Engineer: A histidine juts from one of the target's helices, with binder side chains gathered around it. The target is an Actinomycetes bacteriocin-protection protein of the YdeI/OmpD-associated family, possibly just one domain of it.

Its sequence is: MTDVSTPDVGTFAPRTTADWRDWLARNGRSEKEIWLIIHHKDSGTPSPRYHEAIEQALCFGWIDGLHRKHDADSSRLRFTPATRAARGAG

The starting minibinder, 85 residues long, is: NKLEILEEIEEYVRKNAKSAEGVKKSAKELKKIFQKYFPGFNDSKLDFFEEIINEEVDEFDDEEEFKSLGKSMIPIFKFFILRQQ

Computed backbone of the complex, before any changes:
Amino acid sequence: MTDVSTPDVGTFAPRTTADWRDWLARNGRSEKEIWLIIHHKDSGTPSPRYHEAIEQALCFGWIDGLHRKHDADSSRLRFTPATRAARGAG
Amino acid sequence: NKLEILEEIEEYVRKNAKSAEGVKKSAKELKKIFQKYFPGFNDSKLDFFEEIINEEVDEFDDEEEFKSLGKSMIPIFKFFILRQQ
């Protein structure tokens, strides 16, 4: 394990909602987006449910709502800081 | 005004989000309620959110899961409501 991160940086596949919340707490002030990999419930891979991930993101002022298929058993959701005032995007 | 909208949304979810059908109905209705109060708002994020909820609910079998999913919709709509002028 020489490189923990990949060149497709900005993806994260938490095993639990707590892992996602911890990521948000550690990174929510410094990162500008993340693609969260969510495995479907019937995939057998531990993962938060979509609604759990969204709820936690909102607690930190994050949401963007983009949803893409990742593979047959998973999707990816893009989260960004959701308020324009918090980001200063203008 | 915003408190009235939030109360309407919360009441609808509490009454209806107890089954897969109820959750899907709630996601659709909450979007309609939002659009009723903010008719100039055409936010694909609400449409995308409904799509996500509709996909997720099919994975659940338990009433507590349906209720939890329903309750999660409230803070999402609250977020959009509070951003309106």

How do they meet?

Analyst: All structures and binding effects here come from computation, not measurement. That histidine is the target's His51. The binder's third and fourth helices lie across it, reaching the target's Lys41 and Arg49 on one side, and Leu58 and a strand running from Gly65 to His67 on the other.

Engineer: Take binder Ser68 to Leu, in the fourth helix. The serine only grazes target His51.

Analyst: That mutant is predicted to bind more weakly than the starting design. It has no reliable docked position, so the cause is unclear, though leucine may be too bulky beside the histidine.

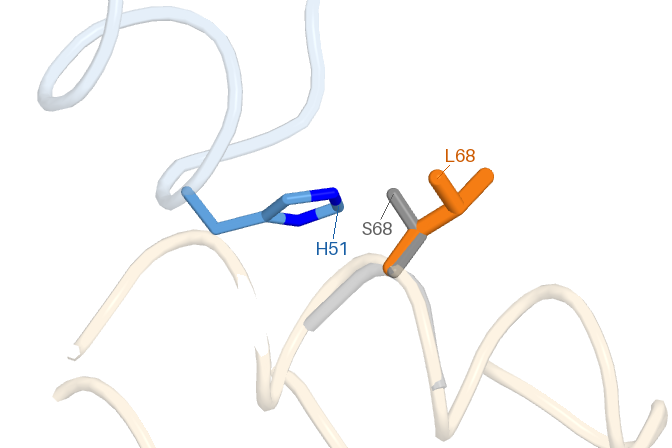
Ser68 to Leu near target His51, overlaid on the earlier pose, with the old side chain gray, the new one orange and target residues blue. Only one of the repeated predictions is pictured each time, with dashes for its possible hydrogen bonds; a bond that most other predictions lack is treated as absent in the text.

Engineer: What about Phe79 to Leu with Arg83 to Glu, in the same helix? The phenylalanine rests on the target's Leu58, Ile63 and Ala82, and the arginine brushes Ala82.

Analyst: Weaker binding is predicted, with no dependable pose. Either the smaller hydrophobic side chain or the charge reversal could be responsible.

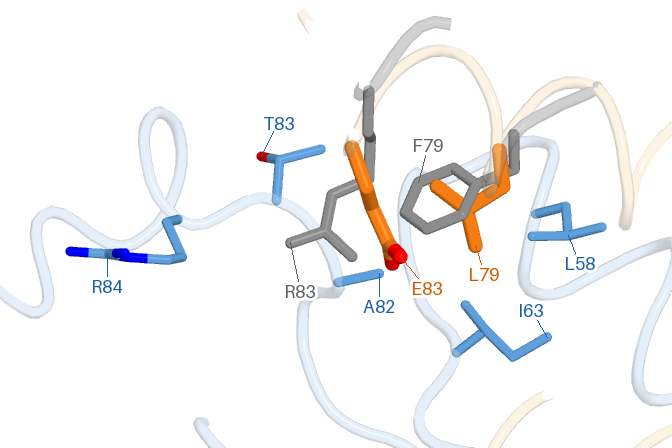
Phe79 to Leu and Arg83 to Glu, overlaid on the earlier pose near target Leu58, Ile63 and Ala82.

Engineer: Now Phe48 to Tyr, Glu59 to Asn and Pro75 to Asp. Phe48 lies along the target's Gly65, Leu66 and His67. Glu59 touches target His40, hydrogen bonds with Lys41 and forms a salt bridge with Arg49. Pro75 skims target Leu58.

Analyst: Together they are predicted to weaken binding, and the placement becomes uncertain. Asparagine lacks the charge for that salt bridge, but the other swaps may matter too.

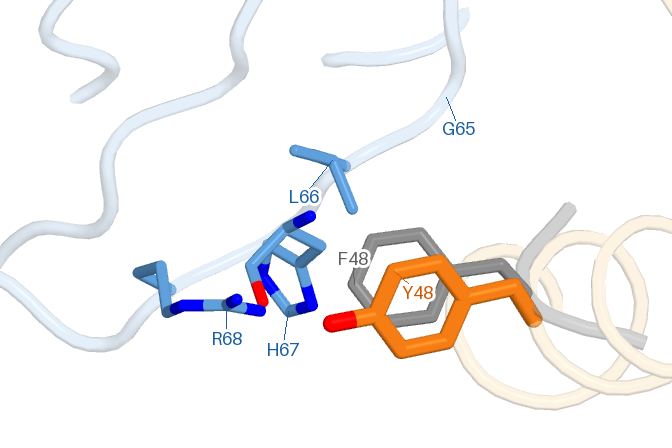
Phe48 to Tyr, overlaid on the earlier pose beside target Gly65, Leu66 and His67.

Engineer: And Lys45 to Tyr with Ile52 to Gly, both in the third helix? The lysine is just within reach of target Asp64, while the isoleucine sits against Tyr50 and His67.

Analyst: This pair is expected to bind more weakly, without a trustworthy pose. Glycine removes the packing side chain and tends to loosen helices, so it is a plausible culprit, though untested alone.

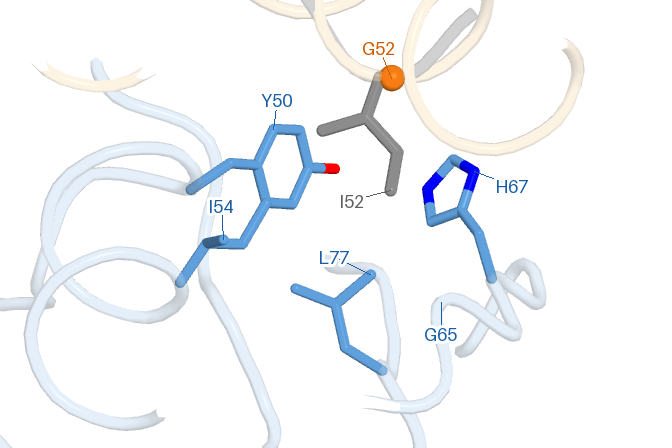
Ile52 to Gly, overlaid on the earlier pose among target Tyr50, Ile54 and His67.

Engineer: Consider Glu56 to Val. This third-helix glutamate nestles against the target's Arg49, Tyr50 and His51, hydrogen bonding to the backbone of the latter two and to the histidine's side chain.

Analyst: The prediction is weaker binding, and no clear pose emerges. Valine's side chain cannot hydrogen bond, so it probably leaves those target groups without a partner.

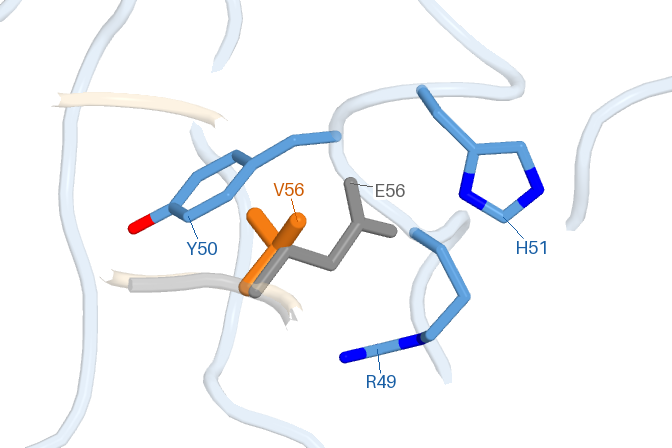
Glu56 to Val, overlaid on the earlier pose at target Arg49, Tyr50 and His51.

Engineer: How about Phe49 to Leu, Glu55 to Leu and Glu59 to Lys? Binder Phe49 has no lasting target contact, binder Glu55 hydrogen bonds to target His67, and Glu59 pairs with target Arg49.

Analyst: It is predicted to bind more weakly, with its position unresolved. Lysine would bring a positive charge toward the target's Lys41 and Arg49, which suggests repulsion, but the swaps cannot be separated.

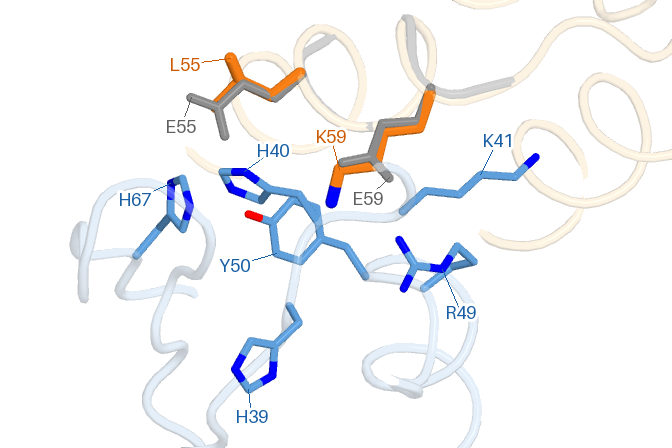
Glu59 to Lys and Glu55 to Leu, overlaid on the earlier pose near target Lys41, Arg49, Tyr50 and His67.

Engineer: Suppose Phe48 goes to Thr and Ser72 to His. The ring covers the target strand from Gly65 to His67, and the serine touches target His51.

Analyst: Predicted binding is weaker, and the docking is unreliable. Threonine may cover too little of the strand, or the new histidine may crowd the target's own.

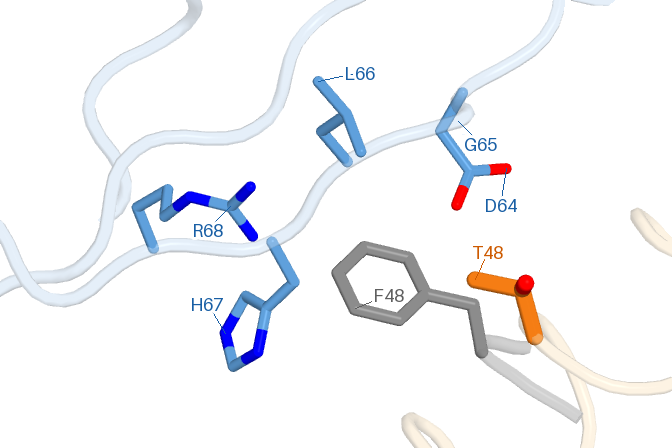
Phe48 to Thr beside target Gly65, Leu66 and His67.

Engineer: What of Phe49 to Leu with Phe60 to Tyr? Phe49 makes no steady contact, and Phe60, in the loop after the third helix, leans on the target's Lys41, Arg49 and His51.

Analyst: This mutant is predicted to bind more tightly and becomes the running best. Leu49 grazes target Ile54, while Tyr60 keeps only Lys41. Binder Ile52 now reaches target Ile54, and binder Glu55 hydrogen bonds to Tyr50 and rests on His67. Binder Glu59 loses a backbone hydrogen bond to Lys41, and binder Phe79 leaves Ile63. The third helix may be seated better, but neither swap can take sole credit.

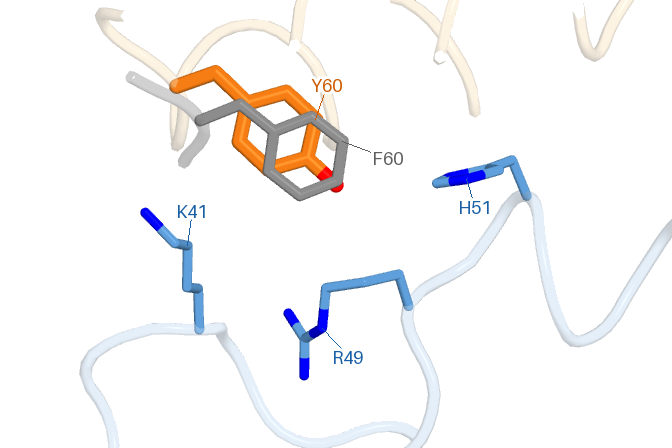
Phe60 to Tyr near target Lys41, Arg49 and His51.

Engineer: On that background, take Lys45 to Phe. The lysine now forms a salt bridge with target Asp64.

Analyst: The mutant is predicted to bind much more tightly, making it the running best. Phe45 settles against target Ile63. Binder Phe48 trades target Leu77 for target Phe79, binder Phe80 reaches Leu58, and binder Glu51 hydrogen bonds to His67, while binder Glu55 loses its hydrogen bonds. Covering the hydrophobic patch probably outweighs the salt bridge, since charged pairs often gain little when water competes for them.

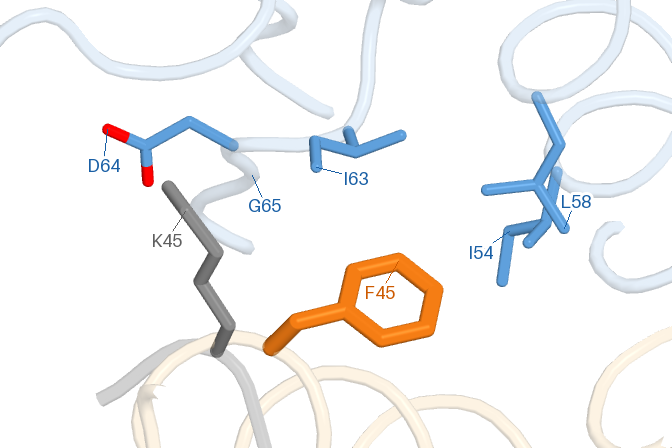
Lys45 to Phe among target Ile54, Leu58, Ile63 and Asp64.

Engineer: Then Phe48 to Leu, Glu56 to Met and Phe79 to His? Phe48 now contacts the target's Ile54, Gly65, Leu66, His67 and Phe79. Glu56 hydrogen bonds to target Tyr50 and His51, and the binder's Phe79 rests on Leu58.

Analyst: Far weaker binding is predicted, and no pose is convincing. Methionine cannot replace the glutamate's hydrogen bonds, which fits the valine result, although the changed rings could contribute.

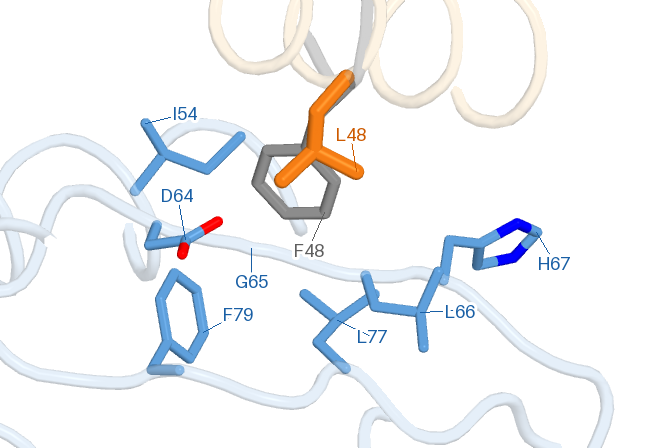
Phe48 to Leu, overlaid on the earlier pose near target Ile54, Gly65, Leu66 and Phe79.

Engineer: Try Phe48 to His with Leu69 to Ile. The phenylalanine spans the target strand and Ile54, and the leucine, in the fourth helix, touches target His51.

Analyst: That is expected to bind much more weakly. Ile69 still touches His51. His48 hydrogen bonds to target Asp64 and keeps Leu66 and His67, but leaves Ile54, Gly65 and Phe79. Binder Glu51 loses target His67, and binder Glu55 loses Tyr50. A polar ring may be a poor match for this hydrophobic spot.

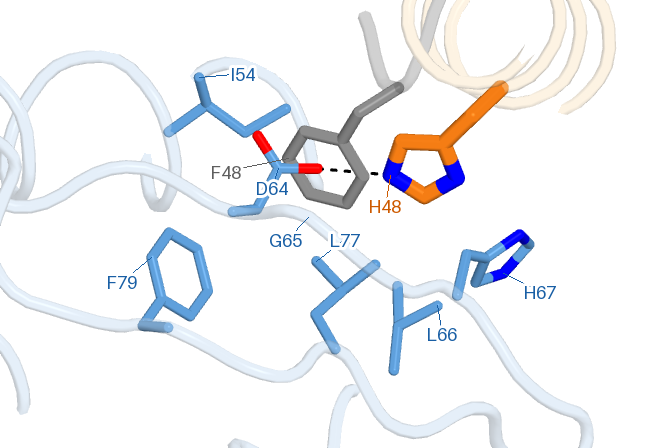
Phe48 to His near target Ile54, Asp64, Leu66 and His67.

Engineer: What if Phe48 to His comes with Gln84 to Asn? That glutamine, near the binder's end, holds no steady contact.

Analyst: Again the prediction is much weaker binding. Asn84 merely brushes the target's Gly88 and Ala89. His48 bonds to target Asp64 and touches Gly65 and Leu66, but abandons Ile54 and Phe79, and binder Glu51 loses His67. Since both mutants share His48, it is the likely cause.

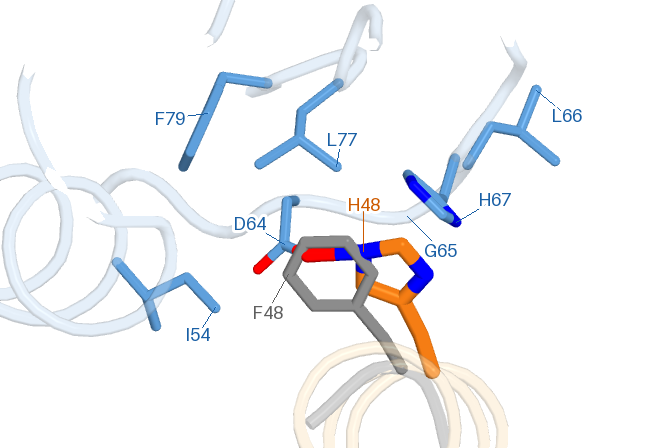
Phe48 to His with target Asp64, Gly65, Leu66 and Phe79.

Engineer: Next is Phe48 to Lys, Glu55 to Leu and Tyr60 to Met. Besides Phe48's patch, that involves binder Glu55's contact with target Tyr50, and Tyr60's with Lys41.

Analyst: These are predicted to weaken binding greatly. Lys48 forms a salt bridge with target Asp64 but retains only Leu66 of the old patch. Leu55 touches target Tyr50 and His67, Met60 just grazes Arg49, and binder Glu51 loses its hydrogen bond. Pairing with Asp64 again seems a poor substitute for hydrophobic cover, though the other swaps cloud the comparison.

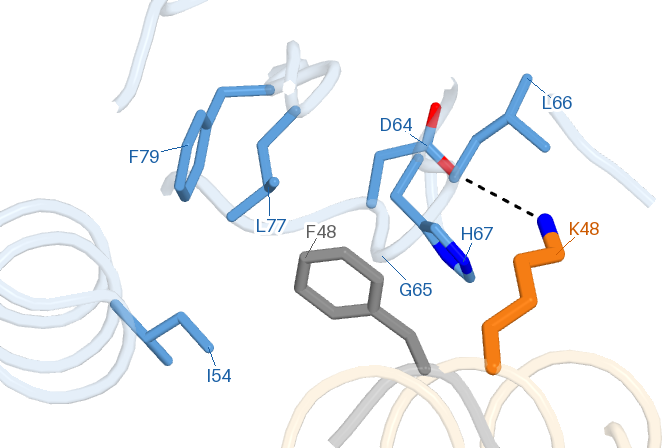
Phe48 to Lys near target Ile54, Asp64 and Leu66.

Engineer: How does Glu51 to Phe with Gln84 to Asn fare? The third-helix glutamate touches and hydrogen bonds to target His67, while the glutamine has no regular partner.

Analyst: It is predicted to bind far more weakly. Phe51 touches His67 without the hydrogen bond, and Asn84 stays free. Binder Phe48 shifts from target Phe79 to Leu77, binder Glu55 leaves Tyr50, and Glu56 loses its bond to Tyr50's backbone. The ring may be nudging the helix out of place.

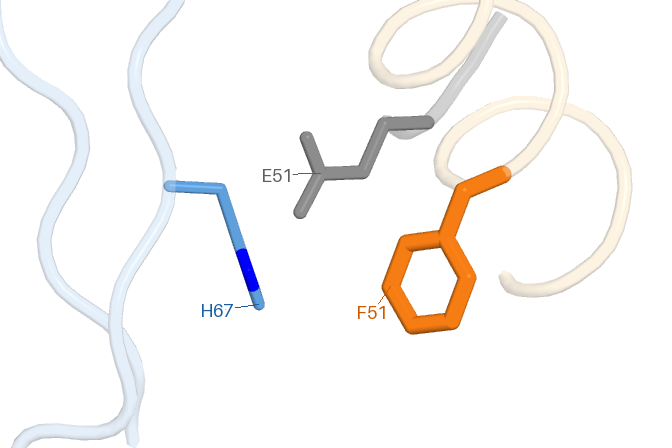
Glu51 to Phe beside target His67.

Engineer: Now Asn42 to Asp, Phe79 to Lys and Gln84 to Asn. Of these, only the binder's Phe79 has a steady contact, with target Leu58. Asn42 sits in a loop.

Analyst: Tighter binding is predicted, and this becomes the running best. Lys79 lies along the target's Glu55, Leu58 and Cys59 and forms a salt bridge with that glutamate. Binder Leu49 packs against target Ile54, while binder Ile76 leaves Leu58 and Phe80 leaves Ile63. Lysine plausibly suits this edge because its carbon chain preserves packing while its tip meets an acid. Asp42 and Asn84 make no steady contact, but could help indirectly.

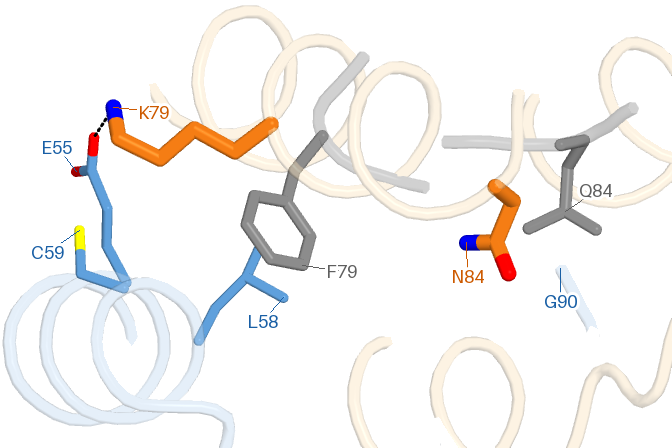
Phe79 to Lys and Gln84 to Asn, with target Glu55, Leu58, Cys59 and Gly90.

Engineer: From there, what about Glu65 to Tyr? This fourth-helix glutamate forms a salt bridge with target Lys41.

Analyst: The mutant is expected to bind much more weakly. Tyrosine only skims the target's Lys41 and Arg49. With no other swap involved, the lost charge pairing is the likely reason.

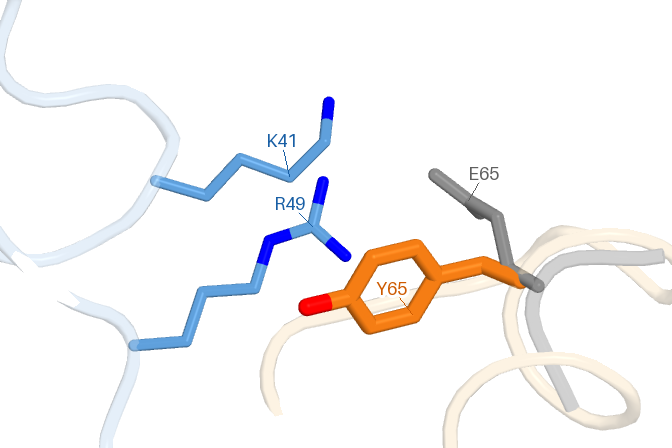
Glu65 to Tyr near target Lys41 and Arg49.

Engineer: And Phe48 to Trp, Ser72 to Asp and Asn84 to Lys? Phe48 touches the target's Ile54, Gly65, Leu66 and Phe79, Ser72 touches His51, and Asn84 is free.

Analyst: Predicted binding is far weaker. Trp48 keeps those contacts and adds target Asp64, Asp72 hydrogen bonds to His51, and Lys84 stays free. Binder Glu55 regains hydrogen bonds, but Ile52 loses target Leu77, Phe80 loses Leu58, and Glu56 loses Tyr50's backbone. Tryptophan's bulk may displace its neighbours, though the contacts do not clearly explain so large a drop.

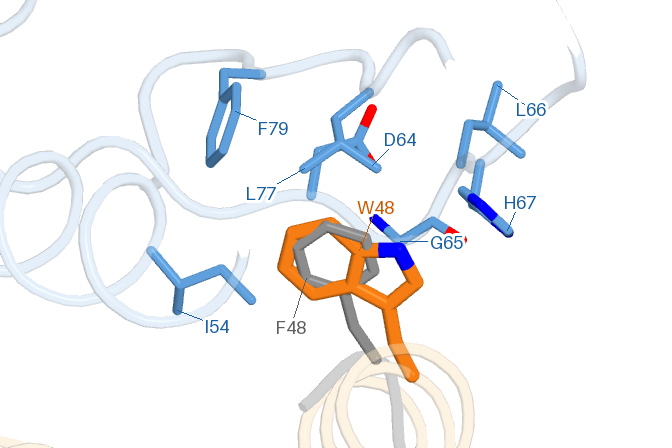
Phe48 to Trp among target Ile54, Asp64, Gly65, Leu66 and Phe79.

Engineer: Take Glu59 to Phe, Leu69 to Thr and Ile76 to Val. Glu59 engages the target's His40, Lys41 and Arg49, Leu69 touches His51, and Ile76 touches the target's Glu55.

Analyst: The combination is predicted to bind much more weakly, and it finds no settled position. Phenylalanine removes an acid from a basic region, while the smaller side chains may thin the fourth helix's packing.

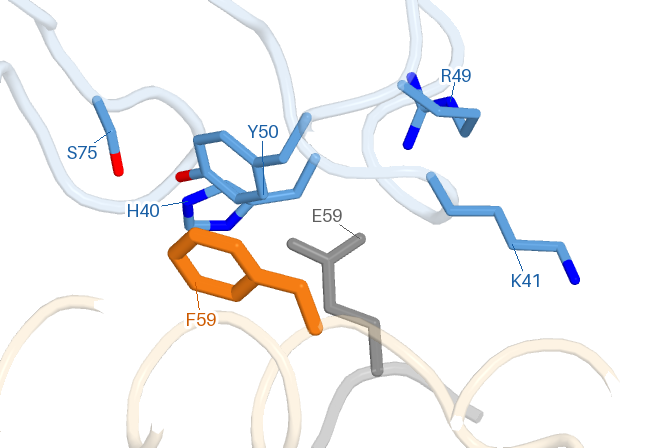
Glu59 to Phe, overlaid on the earlier pose near target His40, Lys41 and Arg49.

Engineer: What about Gln85 to His? It is the binder's terminal residue and has no lasting target contact.

Analyst: Predicted binding is essentially unchanged, so the running best stays. The histidine finds no steady partner either, which probably explains the lack of effect.

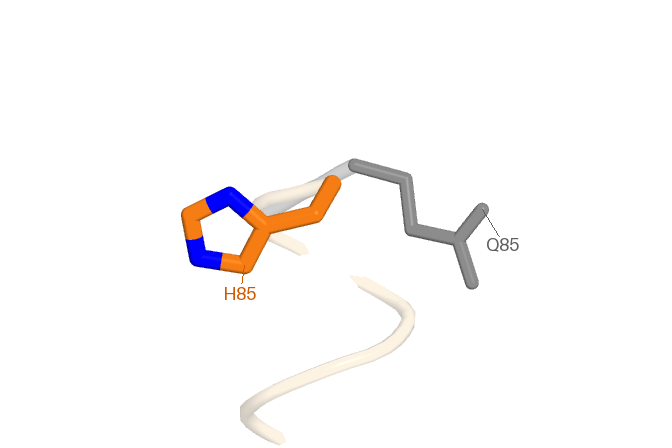
Gln85 to His, with no target residue near enough to be drawn.

Engineer: Which design comes out best overall?

Analyst: The one carrying Asn42 to Asp, Lys45 to Phe, Phe49 to Leu, Phe60 to Tyr, Phe79 to Lys and Gln84 to Asn. It is predicted to bind much more tightly than the start, with a confidently modelled interface.

Its sequence is: NKLEILEEIEEYVRKNAKSAEGVKKSAKELKKIFQKYFPGFDDSFLDFLEEIINEEVDEYDDEEEFKSLGKSMIPIFKKFILRNQ

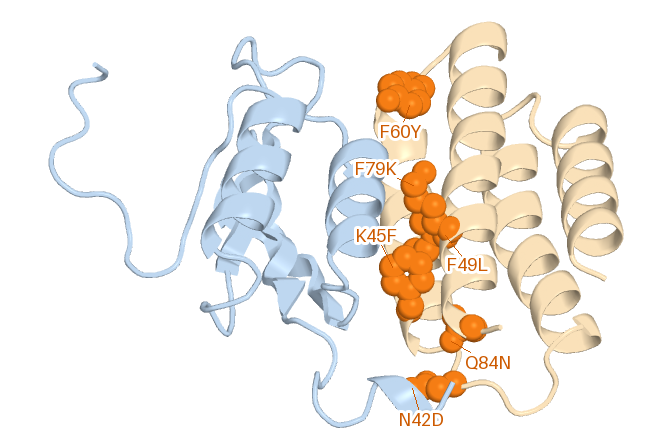
The whole final complex, with the target pale blue, the binder pale orange and side chains that differ from the start as orange spheres.

Engineer: So what does this target want from a binder?

Analyst: The predictions favor hydrophobic cover flanked by matching polar groups. Binder Phe45 covers the target's Ile54, Leu58 and Ile63, while Phe48 covers Ile54, Gly65, Leu66 and the target's Phe79, supported by binder Leu49, Ile52 and Phe80. Every mutant replacing Phe48 fares worse, though each carries other swaps.

Around that core, they favor acids: binder Glu56 for target His51 and the nearby backbone, and Glu59 and Glu65 for target Arg49 and Lys41. Keeping binder Glu51 beside target His67 and Lys79 against target Glu55 also looks useful, on less direct evidence. They argue against making those acids hydrophobic, putting leucine at binder position 68, or giving up hydrophobic cover to pair with target Asp64.